Target, PhnH of the phosphonate C-P lyase system from the Burkholderia cepacia complex: MSEPIQESHVLARGFGDPVHDAQSCFRILLDALSRPGTQHTFQVELDVEARRRWPAAALASLLTLCDHSTPIWFQKPDASLEDTIGFHANAVATNDVKQASFAYVTDGTDMPAPDSYASGIPTEPENSCTVFIRVDAFAGGRRLNMTGPGIEHSVQIAPVGVDEAFWQLRADSPVQAPLGIDCYLVCGETIVGIPRTTRVELI

Starting binder, a nanobody: QVQLVESGGGLVQAEGSLRLSCLVSGDVPGLIAVGWYRQAPGKQREFVARIIGGSNIGYADSVRGRFTISKDNSKKTLYLQMGSLQPEDTAVYYCRLKYGGNYWGQGTQVTVSS

Backbone model:
């Protein structure tokens, strides 16, 4: 017996040169964490179908970072994306956001609150989630002022597509290091890092 | 060329402790995606603990609360502090770096006697 096949279900090819491309992406991801609030653009070639379907920065990041030990929570089911990451990175999905090592949020206007993710517990403060949030742009939305390690004075961004309540809840509920979550904002081929140590204020 | 060298294994009594180290050498920008795995005789290699990015840490359920993974980027060294060791923890322990491909060390034997 066979189930009906979804018209657009595909298994995309992933990186063109997996070793070299993933190493390039690792360097971009490291830079984004070291200089929070600054934009970093991936320099990898993904196939045409992947570029049409998903932000290249989201796919590149997940292919680079995920493996069999990192359950991924997807805000919106996407069988092609889940299968592509599963095939190339040997990753598994989870339905429980609290159990996820990585979360991919496609609609930041309807996303779980900051305390919904694994943020560590006092006995295991390092067990936490890294959240990738798709945004429409890094400018033109609610202005955020960012300070902390890796920022000389302050950095401002204004992401479009994230509910202001998410940022306000983060600002109102500061956690003592090392508890908390790391975030990346993704737009097209570009990311911005917002590690747990970065203070974010609405302005 | 990237190389990983484990050390710190040995024979220890049940409920004892050991600290494993893994020195990473070669042209890597940092220890972005690193972890520990182990392989008991006759079994498949299994995940123990990982660190990805700045602070994304995970543990296998069988070691949660007893083992602690950490790293020192300046020394390019990954650590595994193992406490409350049981005979079931007996295995060859491998460190792993994911940097484009997977890089593995040669392993260090941990033997826990009852």
């Amino acid at each position: 017996m066979s189930e009906p096949i979804q018209e657009s279900h595909v298994l995309a090819r992933g990186f063109g040169d997996p070793v070299h491309d993933a190493q390039s992406c690792f360097r971009i991801l490291l830079d984004a964490l070291s200089r929070p609030g600054t934009q970093h653009t991936f320099q990898v070639e993904l196939d045409v179908e992947a570029r049409r379907r998903w932000p290249a920065a989201a796919l590149a990041s997940l292919l680079t970072l995920c493996d069999h030990s990192t359950p991924i929570w997807f805000q919106k089911p996407d069988a092609s994306l889940e299968d592509t990451i599963g095939f190339h990175a040997n990753a598994v999905a989870t339905n429980d956001v609290k159990q996820a090592s990585f979360a991919y949020v496609t609609d930041g206007t309807d996303m779980p609150a900051p305390d919904s993710y694994a943020s560590g517990i006092p006995t295991e403060p390092e067990n936490s989630c890294t959240v990738f949030i798709r945004v429409d742009a890094f400018a033109g939305g609610r202005r955020l002022n960012m300070t902390g390690p890796g920022i000389e004075h302050s950095v401002q961004i204004a992401p479009v597509g994230v509910d202001e309540a998410f940022w306000q809840l983060r600002a109102d509920s500061p956690v003592q290091a090392p508890l908390g979550i790391d975030c990346y904002l993704v737009c097209g081929e570009t990311i911005v890092g917002i590690p747990r140590t970065t203070r974010v204020e609405l302005i | 060329q990237v190389q990983l060298v484990e050390s710190g294994g040995g024979l220890v009594q049940a409920e004892g402790s050991l600290r494993l180290s893994c020195l990473v050498s070669g042209d890597v920008p940092g220890l972005i995606a690193v972890g520990w795995y182990r392989q008991a005789p006759g079994k498949q290699r299994e995940f123990v603990a990982r660190i990805i990015g700045g602070s994304n840490i995970g543990y296998a359920d069988s070691v949660r609360g007893r083992f602690t993974i950490s790293k020192d980027n300046s020394k390019k060294t990954l650590y595994l502090q193992m406490g409350s060791l049981q005979p079931e923890d007996t295995a060859v322990y491998y460190c792993r770096l994911k940097y484009g491909g997977n890089y593995w060390g040669q392993g260090t034997q941990v033997t826990v006697s009852s």

The site combined a helical surface bearing target Gln23, Phe26, Arg27 and Leu30 with more polar loops and strands around Asp67, Ser101, Ser128 and Asp182. Residues were numbered sequentially along each chain, without an antibody numbering scheme. All structures and binding effects were computed, not measured. Each step edited the template, meaning the best design so far, and was compared with it.

With Ser55Glu in CDR2, the binder was predicted to hold the target far less firmly. The serine had hydrogen-bonded to target Asp182 and Arg196 and, through its backbone, to Ser128. The variant could not be placed reliably, possibly because glutamate brought a negative charge close to Asp182.

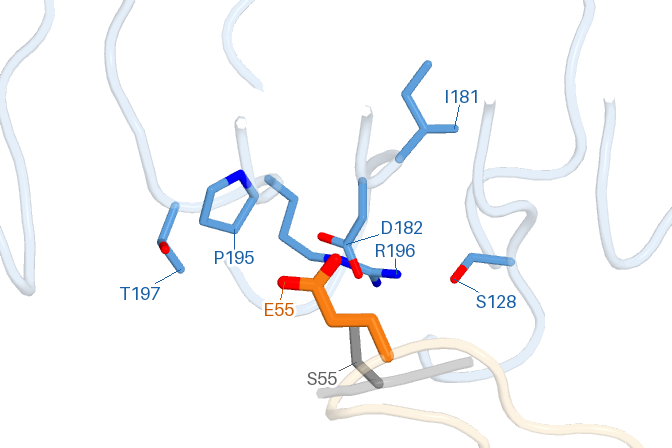
Ser55Glu, overlaid on the template's pose near target Ser128, Asp182 and Arg196, with the old side chain gray, the new one orange and target residues blue. Each close-up shows one of several predicted models, with close polar atoms joined by dashes; a bond that most other predictions lack is treated as absent in the text.

Arg96Asn in CDR3 made the nanobody a much poorer binder in the model. Arginine had formed a salt bridge with target Asp67, which the shorter, neutral asparagine could not reproduce. That loss probably explained why no dependable pose emerged.

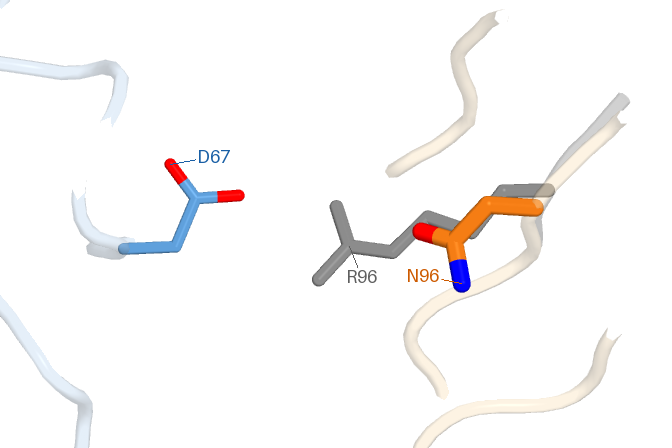
Arg96Asn beside target Asp67.

The Tyr59His variant was predicted to be a weaker binder than the template. This CDR2 tyrosine had only grazed target Asn127, so its contacts did not account for the decline or for the variant's uncertain placement.

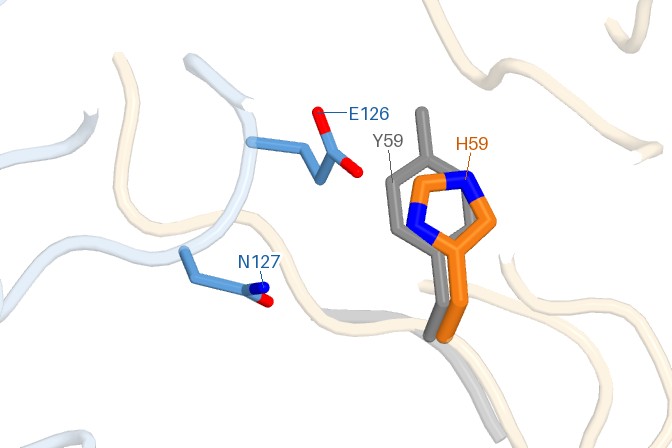
Tyr59His beside target Glu126 and Asn127.

Against the template, Asn56Phe was computed to bind far more weakly. The CDR2 asparagine had hydrogen-bonded to target Thr130 and the backbone of Ser101. A phenyl ring offers no equivalent polar groups and may have been too bulky; the modelled complex was unreliable.

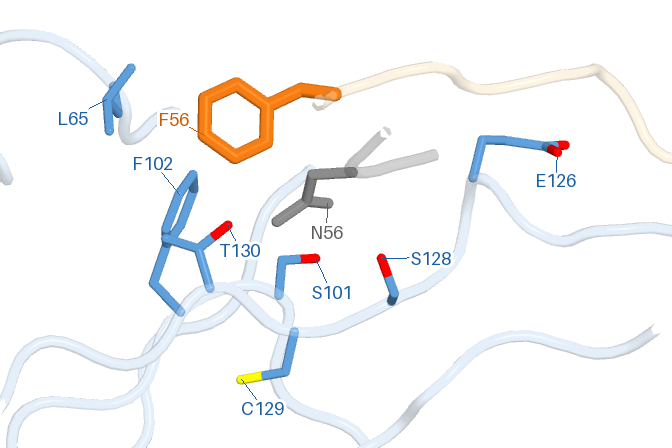
Asn56Phe among target Ser101, Phe102, Ser128 and Thr130.

The predicted outcome for Tyr99Asp in CDR3 was a large loss. Tyrosine had rested against target Gln23 and Phe26, with a hydrogen bond to Arg27 and another from its backbone to Gln23. Aspartate gave no credible pose despite the nearby arginine, perhaps because a small charged group was a poor neighbor for Phe26.

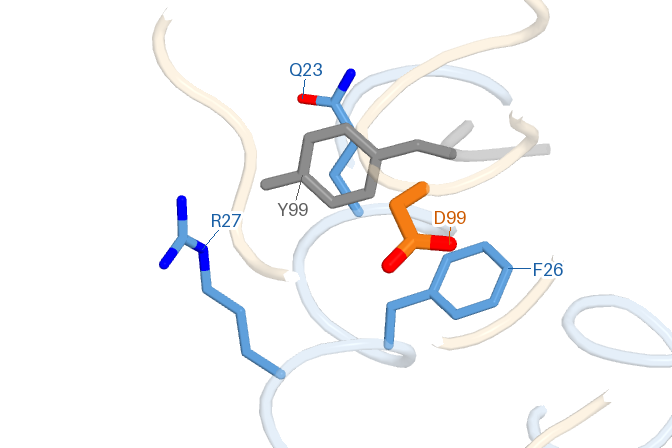
Tyr99Asp, overlaid on the template's pose near target Gln23, Phe26 and Arg27.

With Ile57Pro+Gly58Asp+Gly100Pro, the modelled binder held the target much less firmly and lacked a settled position. In CDR2, Ile57 had lain against target Glu126 and Gly58 had brushed Asn127, while Gly100 in CDR3 had skimmed the helix from Pro18 to Phe26. The prolines may have constrained the loops, and aspartate may have been repelled by Glu126, but these effects could not be separated.

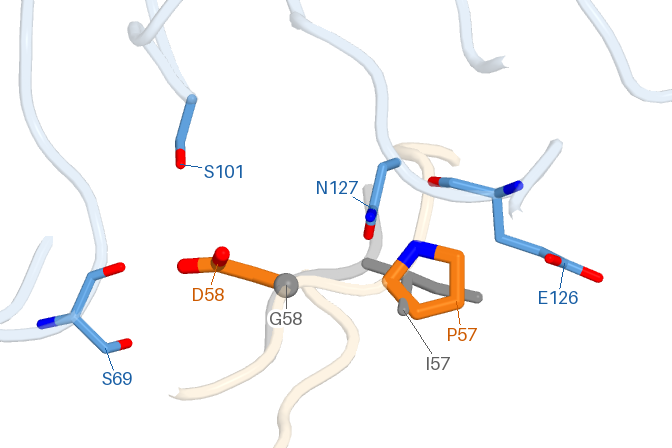
Ile57Pro and Gly58Asp, overlaid on the template's pose near target Glu126 and Asn127.

Ala33Gly in CDR1 produced a far poorer predicted binder, with no trustworthy pose. Alanine had packed against target Phe26. Removing its methyl group presumably sacrificed that contact and may also have loosened the backbone.

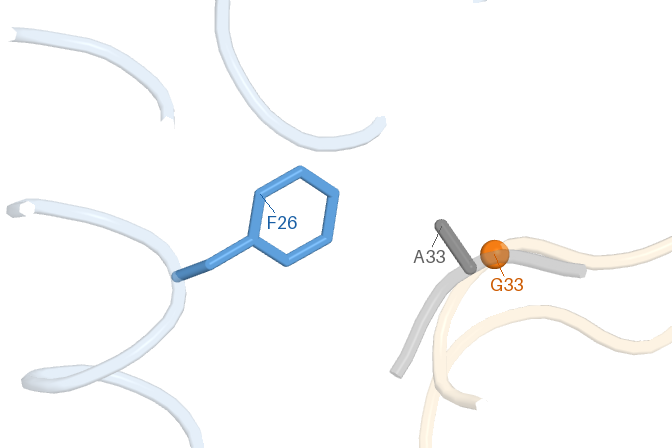
Ala33Gly beside target Phe26.

The Asp27Thr+Arg50Lys+Ile57Val variant was computed to be much weaker, and its placement was uncertain. Asp27 in CDR1 had scarcely reached target Arg27, and Ile57 had contacted Glu126. Arg50 in CDR2 had packed against target Ser69 and Thr70 and hydrogen-bonded to Ser101 and the Ser69 backbone. Lysine keeps the charge but lacks arginine's branched array of donors, a plausible cause that this step did not isolate.

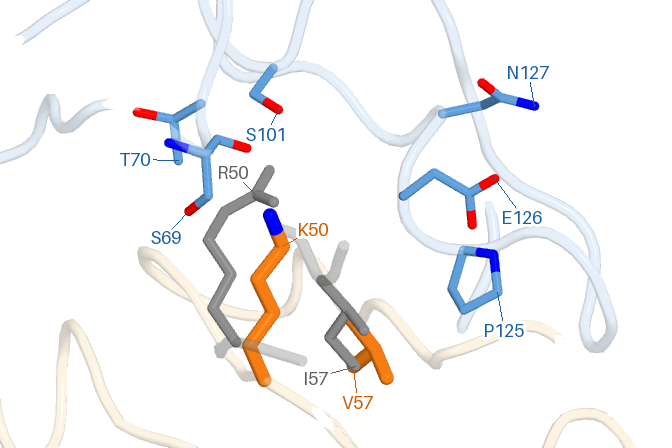
Arg50Lys and Ile57Val near target Ser69, Thr70, Ser101 and Glu126.

Against the template, Ser55Tyr was predicted to bind more strongly. The backbone hydrogen bond to target Ser128 survived, while serine's bonds to Asp182 and Arg196 gave way to packing against Pro178, Arg196 and Thr197. A broad, uncharged ring apparently suited this surface better than either serine or glutamate. The variant became the template.

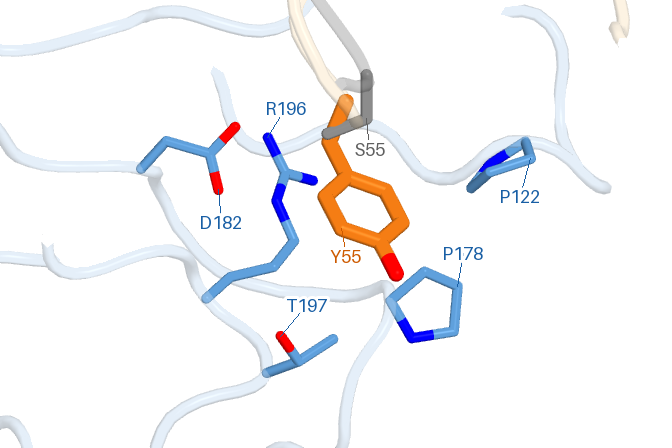
Ser55Tyr among target Pro178, Asp182, Arg196 and Thr197.

For Tyr99Phe, the computed outcome was a large loss, without a reliable pose. The edit kept the ring that had lain against target Gln23 and Phe26 but removed the hydroxyl, suggesting that this template relied on the hydrogen bond to Arg27.

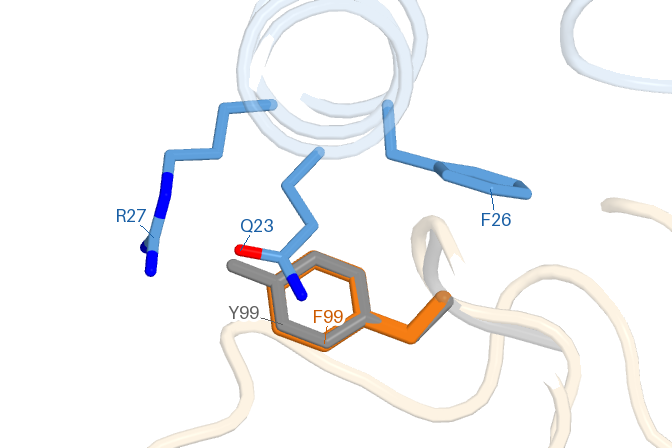
Tyr99Phe beside target Gln23, Phe26 and Arg27.

With Ile32Phe+Tyr99Phe+Gly101Glu, the binder was predicted to hold the target more firmly. In CDR1, Phe32 retained isoleucine's contacts with target Phe26, Leu29 and Leu30 and also reached Leu33 and Leu65. Phe99 packed against Gln23, Phe26 and Arg27, keeping its backbone bond to Gln23 but making none to Arg27. In CDR3, Glu101 rested on target Val19, which glycine had only grazed.

Elsewhere, binder Tyr55 gained contact with target Ala177, and binder Ile57 formed a backbone-to-backbone hydrogen bond with Asn127. Since Tyr99Phe alone had been harmful, one or both of its companions apparently compensated, perhaps through wider hydrophobic packing. All three edits entered the template.

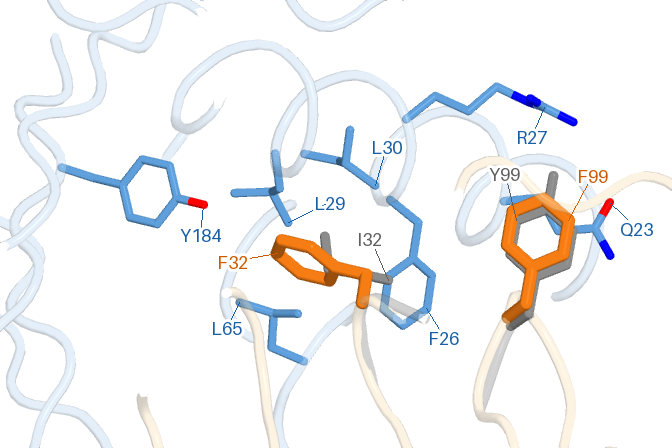
Ile32Phe and Tyr99Phe near target Gln23, Phe26, Arg27, Leu30 and Leu65.

Asp27Glu+Gly30Val+Asn56Asp made the nanobody a far poorer binder in the prediction, with no dependable pose. In CDR1, Asp27 and Gly30 had made only glancing contact with target Arg27 and Leu30, respectively. Aspartate at position 56 lacked the amide donor that probably served the target Ser101 backbone. This was consistent with the Asn56Phe result, although the CDR1 edits could also have contributed.

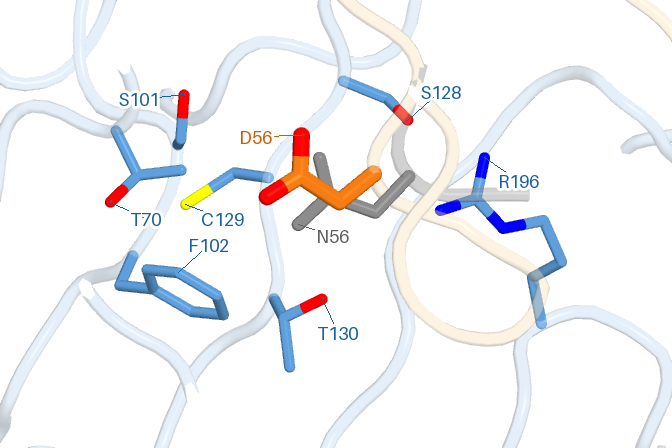
Asn56Asp, overlaid on the template's pose near target Ser101, Ser128 and Thr130.

The Gly53Leu variant was a stronger predicted binder than the template. This CDR2 glycine had hardly reached target Leu33, whereas leucine packed against Phe26, Leu30, Leu33, Leu65 and Tyr184, apparently filling a vacant hydrophobic space. Binder Phe32 gave up target Leu29 and Leu33, and binder Pro29 exchanged its contact with Arg27 for one with Phe26. The edit was carried forward.

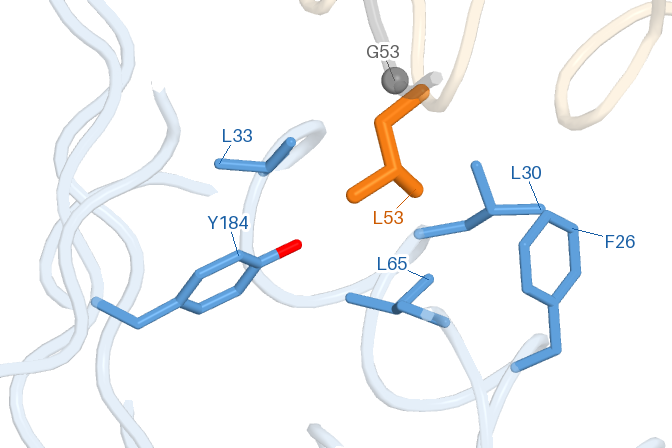
Gly53Leu among target Phe26, Leu30, Leu33, Leu65 and Tyr184.

Against this template, Phe99Tyr was computed to bind about equally well. Tyrosine kept the contacts with target Gln23 and Phe26 and restored both packing and a hydrogen bond with Arg27. The hydroxyl thus seemed dispensable once the interface had been extended elsewhere, and the template retained Phe99.

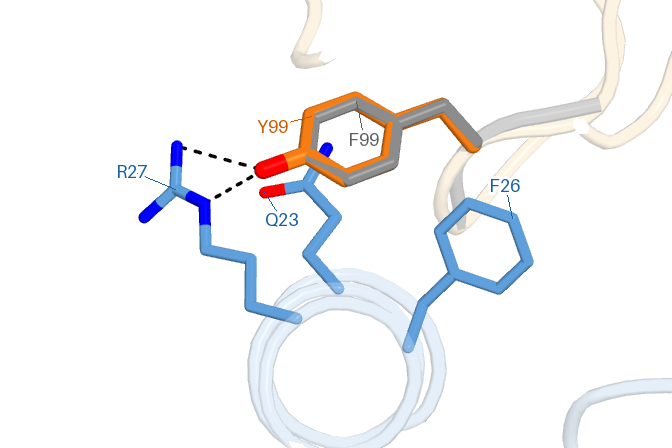
Phe99Tyr beside target Gln23, Phe26 and Arg27.

The predicted outcome for Pro29Ser in CDR1 was a large loss. Proline had packed against target Phe26 and Leu30, whereas serine contacted Gln23 instead. Binder Leu53 lost target Leu33 and Tyr184, and Tyr55 lost its backbone bond to Ser128. New contacts of binder Ile52 with Leu65, Tyr55 with Leu33 and Ile57 with Glu126 did not compensate. The rigid, nonpolar proline had probably helped to seat the whole binder.

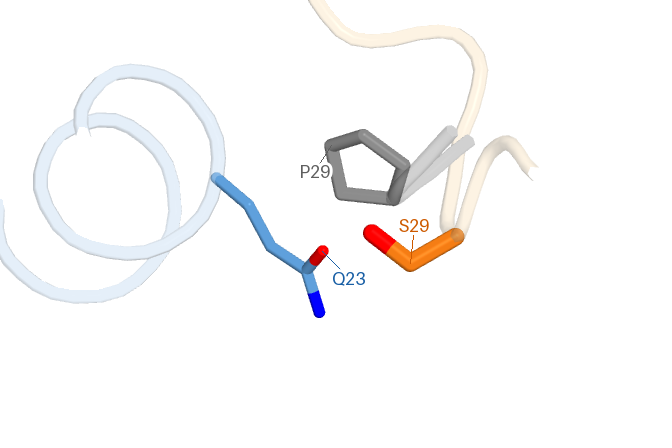
Pro29Ser near target Gln23, with the previous binder overlaid on the new pose.

The best design carried Ile32Phe+Gly53Leu+Ser55Tyr+Tyr99Phe+Gly101Glu. It was predicted to bind far better than the starting nanobody, and its interface was modelled with confidence.

Final sequence: QVQLVESGGGLVQAEGSLRLSCLVSGDVPGLFAVGWYRQAPGKQREFVARIILGYNIGYADSVRGRFTISKDNSKKTLYLQMGSLQPEDTAVYYCRLKFGENYWGQGTQVTVSS

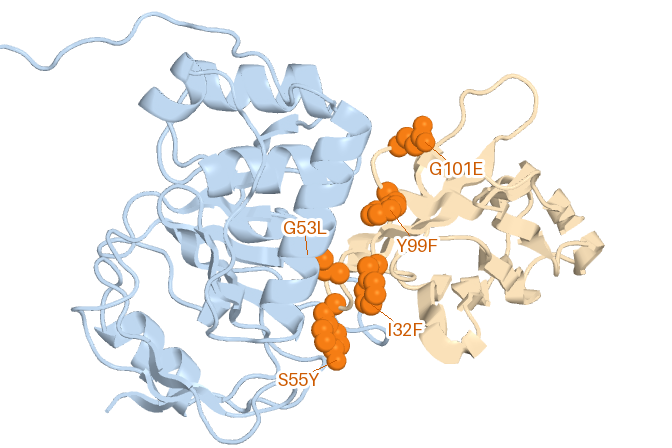
The final complex, with the target pale blue, the binder pale orange and side chains that differ from the start as orange spheres.

Overall, the predictions favored nonpolar coverage of the patch around target Phe26 and Leu30, supplied by binder Pro29, Phe32, Ala33 and Leu53, and an uncharged aromatic ring at position 55 against target Pro178 and Arg196. Position 99 suited an aromatic residue beside target Gln23 and Phe26, with tyrosine preferred until the interface had grown. The individual contributions of Phe32 and Glu101 remained unresolved.

On the polar side, the predictions favored keeping binder Arg96 opposite target Asp67, Asn56 against Ser101 and Thr130, and probably Arg50 against Ser69 and Ser101. Framework Tyr37 and Phe47 contacted target His68 and Ser69 but were never varied. The changes to avoid were acidic residues at binder positions 55 and 99, serine at 29, glycine at 33, histidine at 59, and loss of the amide at 56 or the arginine at 96.